The target is an inclusion body protein from Xenorhabdus, or possibly one domain of it.

Target sequence: MPIVGPKIIDILIVVKVEDIVNKYGGLFSQHINIPTPINDYNKYFHLFSEKGNVYSNEGTGDLVVRADKGSVLRWREVTLTKDALYSAALVKFESIPLHNKVAEEQLKDYFTALTVGHFDNYVPNVKTGSPLLVEIKEVESYFWETTVHKMPLPGTKRQLNYSLTFGIYKEGNFLGYIVMDPGVILDNSINV

The binder, a helical miniprotein of 63 residues, starts as: MSKFNIDEEDAEELARIFKYYLEKGSIEEAKEALRNFIRVRLKEDGSDELVEELYEELMRRLQ

Modelled complex:
């Protein structure tokens, strides 16, 4: 008997890695704890989810999704580059303080610990020929996952800030670390 | 840098990134990079006061 699971909210991060490398000249930090900030990250990072999940700002680095208690959020990355020259890996996912000094409302207060998960990705490849052939290749892929374990009080919402640190690679060779710092909104508004 | 509790290895890397922003961008871009560092690495609110303090410290280091 199939089990009705929690709502899964998949978030796809499209990274224009080649554009980042061109802008920053490949001068990326080699230290994961002080990654190079991408101040203009909205030019290079485009986040998407399924239409039913989007609250606002789809296609930007500031995507807001609508989640409920028990929703499972999963982030994965895809790179946009010529000939697969560059790649990125999401290697660190952290909460950061809100603009006010209040540390008591952090990502961990609303989300479970963020962890890396894996799934089998079945990738079709169209081979040239007559007739054309499709080959399916199984490739293990990763995502970052968390569960919403708490919502703000009814009629309220909370913005929570986090950072995404990426390792950047050229043809498999590590170039360094970059960071962007988007937010997430948990919105528990109700009809009054 | 001891004021910000940053060890010498990290301070050297931060100074390298900061110098790049100064040379290829603008003071404003360099300060925004410092604001990010304060928020992400130091886990503090990136106030203009802290950004200016870190900016001045890095400028002294580069001279």
């Amino acid at each position: 008997m199939p089990i009705v699971g929690p709502k899964i909210i998949d978030i796809l991060i499209v990274v224009k890695v080649e554009d980042i490398v061109n802008k920053y000249g490949g001068l990326f930090s080699q230290h994961i704890n002080i990654p190079t900030p991408i101040n203009d990250y909205n030019k290079y990072f485009h986040l998407f989810s399924e239409k039913g999940n989007v609250y606002s700002n789809e296609g930007t680095g500031d995507l807001v999704v609508r989640a409920d208690k028990g929703s499972v959020l999963r982030w994965r990355e895809v790179t946009l580059t010529k000939d697969a020259l560059y790649s990125a890996a999401l290697v660190k996912f952290e909460s950061i303080p809100l603009h006010n000094k209040v540390a008591e409302e952090q990502l961990k207060d609303y989300f479970t610990a963020l962890t890396v998960g894996h799934f089998d990705n079945y990738v079709p490849n169209v081979k040239t020929g007559s007739p054309l052939l499709v080959e399916i290749k199984e490739v293990e892929s990763y995502f970052w996952e968390t569960t919403v374990h708490k919502m703000p009080l009814p009629g309220t919402k909370r913005q929570l800030n986090y950072s995404l640190t990426f390792g950047i690679y050229k043809e498999g060779n590590f170039l360094g670390y970059i960071v962007m710092d988007p937010g997430v909104i948990l919105d528990n508004s109700i009809n009054v | 840098m001891s004021k910000f509790n940053i060890d010498e290895e990290d301070a050297e890397e931060l100074a390298r990134i900061f110098k790049y922003y100064l040379e290829k961008g603008s003071i404003e871009e360099a300060k925004e990079a410092l604001r990010n560092f304060i928020r992400v690495r130091l886990k503090e609110d990136g106030s203009d006061e802290l950004v200016e303090e870190l900016y001045e410290e890095l400028m002294r280091r580069l001279q």

The site spans target residues Y24 to N39, mostly loop, and a neighboring patch that includes E94, H99, S163, V179 and D181. Nothing here is measured: all structures and changes in binding are computed. Mutations are always in the binder, and the parent is the best design so far.

## Mutant 1

How would a binder carrying E9→T + E13→T + I17→L + D45→S fare against the starting parent? E9 and E13 touch target H31, E13 also hydrogen-bonds to target S29 and Q30, I17 rests on target S29, and D45 on target H99.

Prediction: Likely far worse. No reliable pose emerges. Shorter side chains may fall short of the target loop. The parent stays.

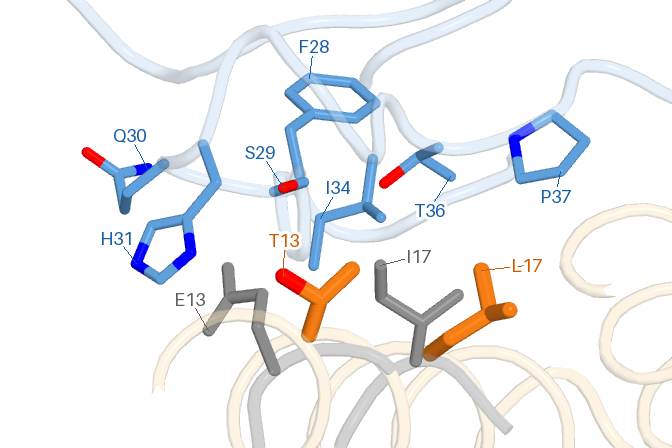
E13→T and I17→L near target S29, Q30 and H31, overlaid on the parent's pose, with old side chains gray, new ones orange and target residues blue. Only one of the repeated predictions is pictured each time, with dashes for its possible hydrogen bonds; a bond that most other predictions lack is treated as absent in the text.

## Mutant 2

Does R16→E + E29→L + N36→W + F37→Y leave affinity intact? R16 hydrogen-bonds to the target's F28 backbone and E29's backbone to target N39, while N36 touches target P37 and F37 target I34.

Prediction: No, computed affinity increases. In a shifted pose, E16 hydrogen-bonds to target H31, L29 meets target Y24 and L27, and Y37 keeps target I34. W36 covers target P35, P37 and V179, nonpolar surfaces that plausibly suit its broad ring. No mutation earns sole credit, and all four carry forward.

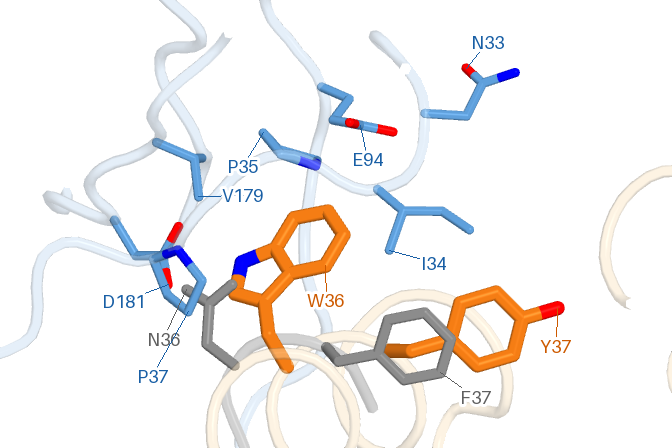
N36→W and F37→Y near target I34, P35, P37 and V179.

## Mutant 3

Is there any benefit from E13→L + Y20→M + W36→L + R41→S? E13 touches target H31, Y20 target L27, and W36 the proline patch. R41 hydrogen-bonds to the target's N33 backbone and forms a salt bridge with target E94.

Prediction: None, it is a large liability. The binder finds no convincing placement. Leucine offers less surface than tryptophan, and serine cannot replace arginine's charge.

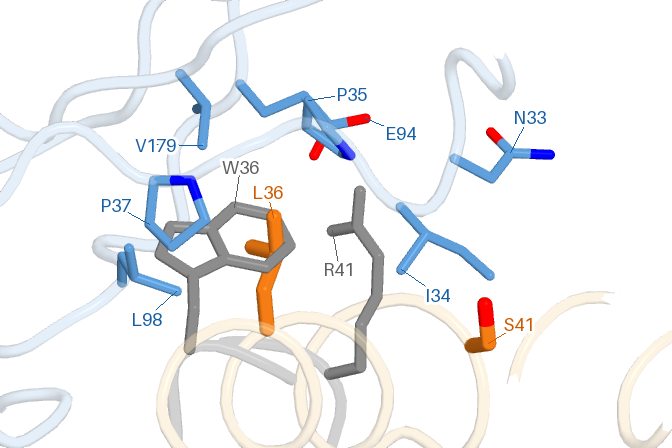
W36→L and R41→S near target N33, P35 and E94.

## Mutant 4

How should E13→L + I17→F + E32→R + V40→T rank against the parent? E13 touches target H31, I17 lies against target S29, H31 and I34, E32 hydrogen-bonds to target N39, and V40 touches target I96.

Prediction: Below it. The binder docks differently, with F17 on target L27, T36 and P37. L13 and R32 only graze the target, and T40 has no steady partner. Phenylalanine may be too bulky for the original arrangement.

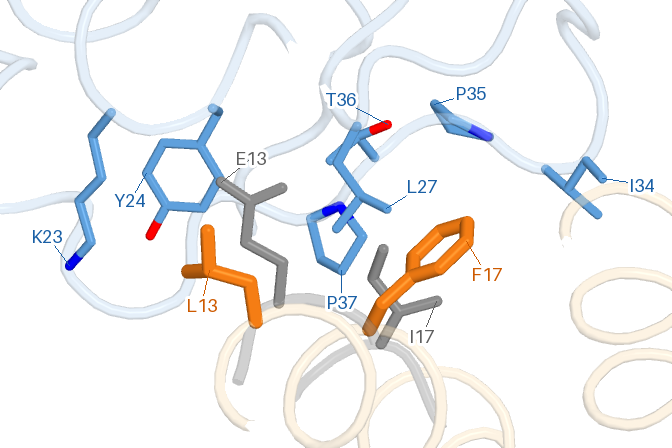
I17→F and E13→L near target Y24, L27, T36 and P37, with the parent overlaid on the new pose.

## Mutant 5

Does E13→M + Y20→V + Y21→S leave binding unchanged? E13 touches target H31, both tyrosines lean on target L27, and Y21 hydrogen-bonds to that residue's backbone and to target T36.

Prediction: No, modelled binding falls sharply. The pose is unresolved. Removing both rings probably leaves too little of the first helix against the target.

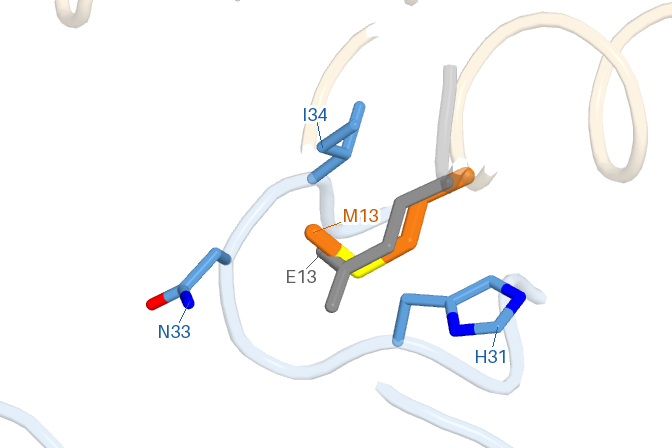
E13→M near target H31, N33 and I34.

## Mutant 6

Would Y20→F + W36→Y + R41→M + D45→E compromise the binder's hold? Y20 touches target L27, W36 covers the prolines, R41 pairs with target E94, and D45 brushes target N100.

Prediction: Yes, probably severely. No dependable complex forms. Three changes look conservative, but methionine cannot form a salt bridge, and tyrosine may not fill tryptophan's place.

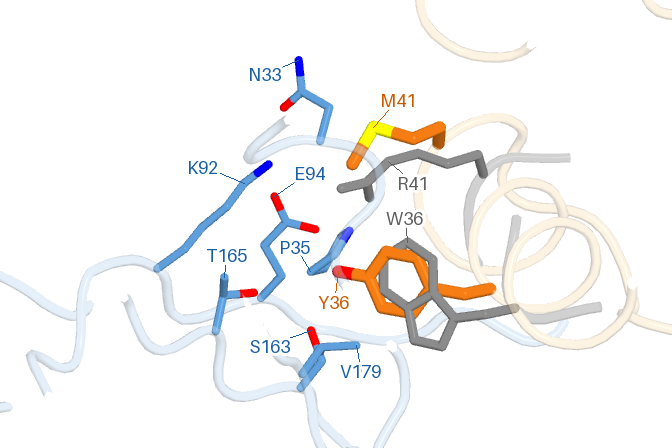
W36→Y and R41→M near target P35, E94 and V179.

## Mutant 7

How would the binder fare with K24→Y + L29→T + E32→D + Y37→N? K24 and L29 touch target L27, L29 also meets target Y24, E32 hydrogen-bonds to target N39, and Y37 rests on target I34.

Prediction: Likely much worse than the parent. Its placement is uncertain. Small polar residues at binder positions 29 and 37 presumably cover these hydrophobic partners poorly.

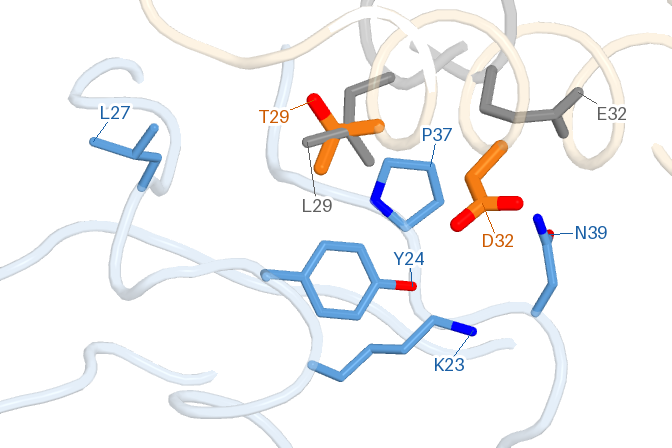
E32→D and L29→T near target Y24, L27 and N39.

## Mutant 8

Does affinity survive L14→D + A33→T + W36→M + D45→W? L14 sits against target I34 and W36 over the prolines, while A33 skims target P37 and D45 target N100.

Prediction: No, expected affinity drops steeply. No trustworthy pose appears. Aspartate would put a charge against isoleucine, and methionine lacks tryptophan's flat face. Either could contribute.

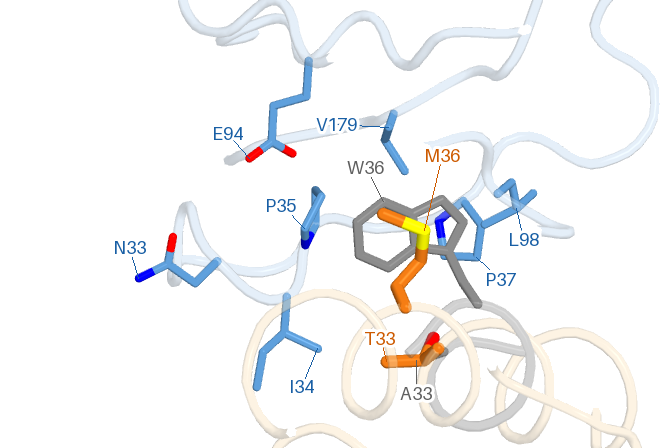
W36→M and A33→T near target P35, P37 and V179.

## Mutant 9

Does E13→K + I17→V + Y20→N bring any benefit? E13 touches target H31, I17 touches target S29, H31 and I34, and Y20 rests on target L27.

Prediction: Yes, a large one. K13 stays on target H31, V17 keeps target S29, and N20 only grazes target L27. Elsewhere, L29 gains target T36 and A33 settles on target P37. Smaller side chains may let the binder seat better, though the contacts do not clearly explain so large a gain. This becomes the parent.

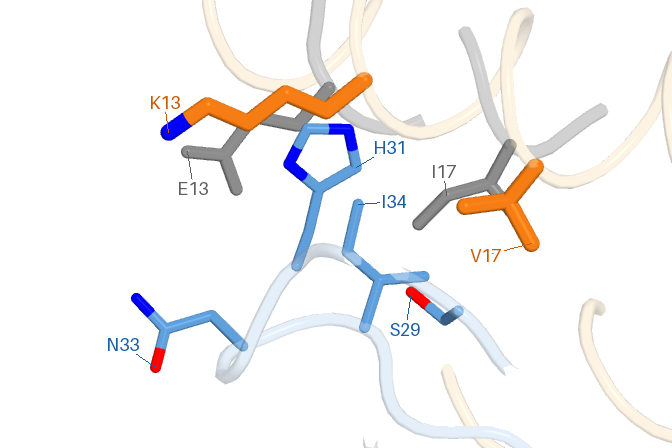
I17→V and E13→K near target S29, H31 and I34.

## Mutant 10

Where should D10→E + K13→H + L29→R + R41→A rank? D10 brushes target I34, K13 touches target H31, L29 meets target Y24 and T36, and R41 engages target N33 and E94.

Prediction: Far below the parent. E10 remains peripheral and H13 keeps target H31. R29 hydrogen-bonds to the target's Y24 backbone but loses target T36. A41 makes no lasting contact, so the missing salt bridge is a plausible cause.

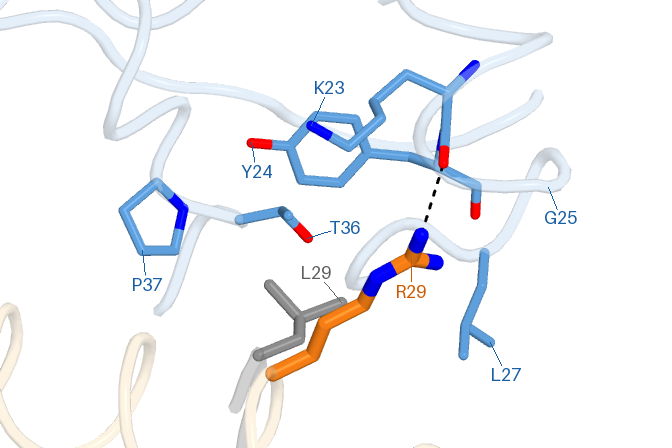
L29→R near target Y24, L27 and T36.

## Mutant 11

Is binding unchanged by K13→E + V17→I + L29→I + W36→R? K13 touches target H31, V17 target S29, and L29 target Y24 and T36. W36 covers target P35, P37 and V179 and hydrogen-bonds to target D181.

Prediction: No, computed binding goes far down. E13 hydrogen-bonds to target H31, I17 regains its earlier contacts, and I29 keeps only target Y24. R36 forms a salt bridge with target D181 but leaves both prolines. New polar bonds apparently cannot offset that lost packing, the reversal of two earlier mutations, or both.

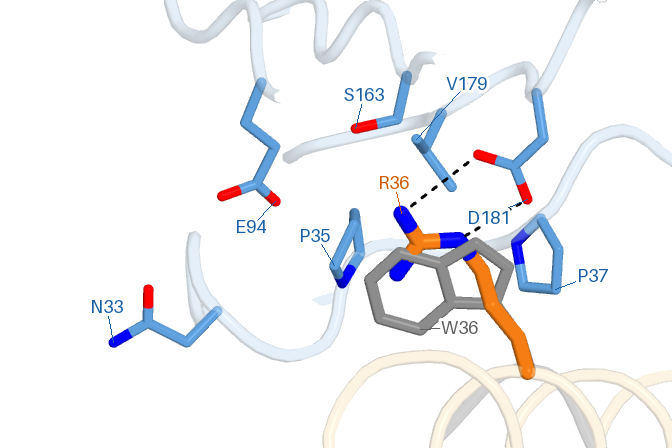
W36→R near target P35, P37, V179 and D181.

## Mutant 12

Would K13→E + Y21→V + W36→Y + L62→I loosen the binder's hold? K13 touches target H31, Y21 engages target L27 and T36, W36 spans the prolines and target D181, and L62 has no steady target contact.

Prediction: Yes, probably greatly. The model cannot place the binder with confidence. Tyrosine may again be a poor substitute for tryptophan, though it is never tested alone.

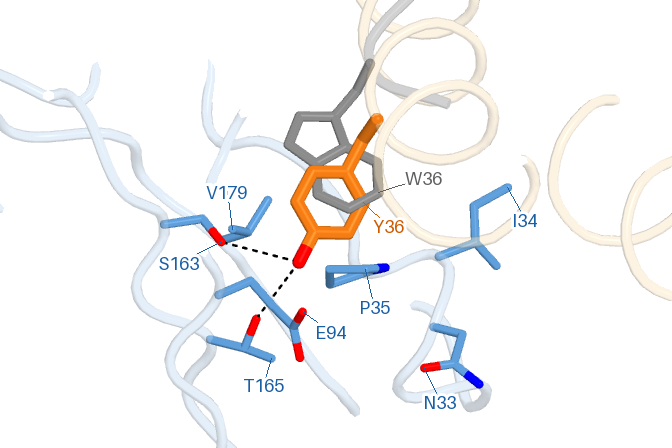
W36→Y near target P35, S163 and V179.

## Mutant 13

Were the binder to carry Y21→I + A33→L + D45→Y + S47→T, how would it fare? Y21 touches target L27 and hydrogen-bonds to target T36, A33 meets target P37, D45 skims target H99, and S47 has no regular partner.

Prediction: Likely better than the parent. I21 rests on target T36 and L33 on target P37, while T47 stays free. Y45 lies against target H99 and N100 and hydrogen-bonds to the latter's backbone, plausibly anchoring the binder's loop. W36 leaves target P37 but gains target N33 and a hydrogen bond to target S163. All four mutations carry forward.

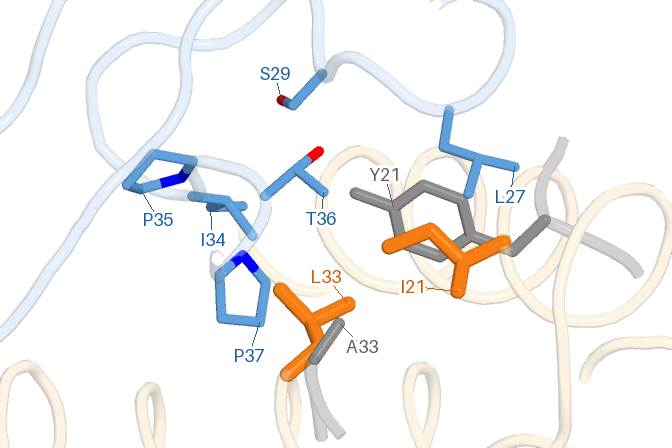
Y21→I and A33→L near target L27, T36 and P37.

## Mutant 14

Does K13→L + L14→K + N20→F + Y45→R preserve affinity? K13 touches target H31, L14 target I34, and Y45 target H99 and N100. N20 now hydrogen-bonds to the target's G26 backbone.

Prediction: No, modelled affinity drops heavily. The pose shifts, putting L13 on target I34 and F20 on target T36. K14 loses contact and R45 merely brushes target H99. Charged side chains seem poor replacements for these two packing residues.

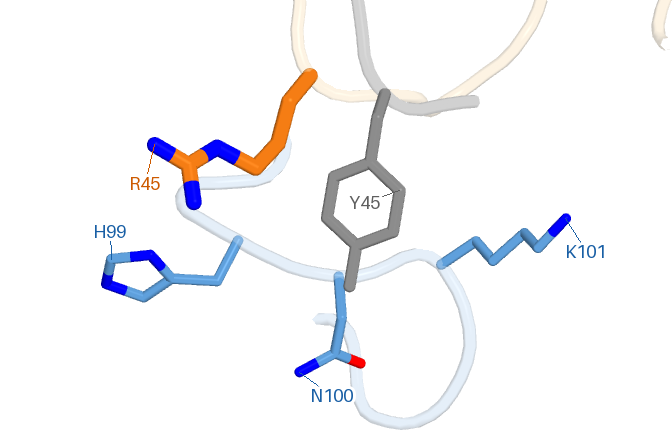
Y45→R near target H99, N100 and K101.

## Mutant 15

Is anything gained from I21→Y + V40→N + Y45→S? I21 touches target T36, V40 target I96, and Y45 target H99 and N100.

Prediction: Nothing, it is a major liability. Y21 recovers its earlier bonds, N40 hydrogen-bonds to target D181, and S45 to target H99. Packing at binder positions 40 and 45 disappears, however, and probably matters more.

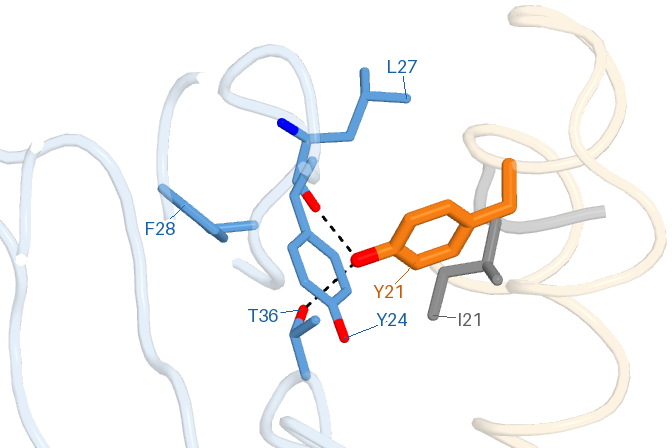
I21→Y near target L27 and T36.

## What does this target want?

The best design is mutant 13, which also inherits the mutations of mutants 2 and 9. It is predicted to bind far better than the start, with a confidently modelled interface.

Final sequence: MSKFNIDEEDAEKLAEVFKNILEKGSIELAKELLRWYIRVRLKEYGTDELVEELYEELMRRLQ

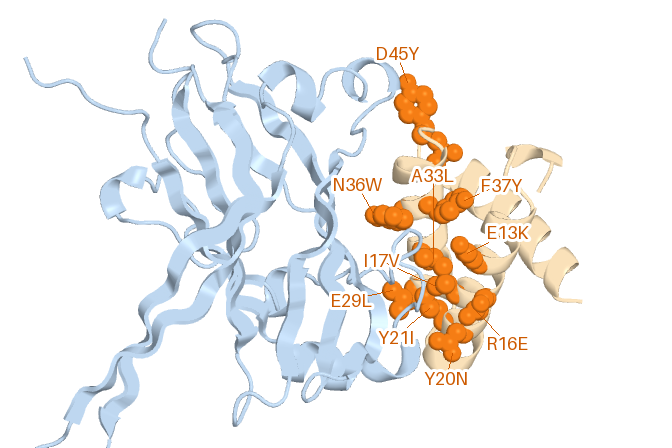
The final complex, with the target pale blue, the binder pale orange and side chains that differ from the start as orange spheres.

Because mutations always come in groups, each preference is an inference. On the binder's second helix, the predictions favor W36 over target P35 and V179, bonded to target S163 and D181, and R41 pairing with target E94. Every mutant replacing either ranks far lower. They also favor hydrophobic cover: L29 and L33 around target Y24 and P37, Y37 on target I34, V40 on target I96 and, in the loop, Y45 on target H99 and N100.

On the first helix, they favor K13 and E16 beside target H31, L14 and a compact V17 against target I34, a small polar N20 by the target's G26 backbone, and I21 on target T36. They disfavor phenylalanine at binder positions 17 and 20, charge at 14, and trading nonpolar packing for extra hydrogen bonds or salt bridges.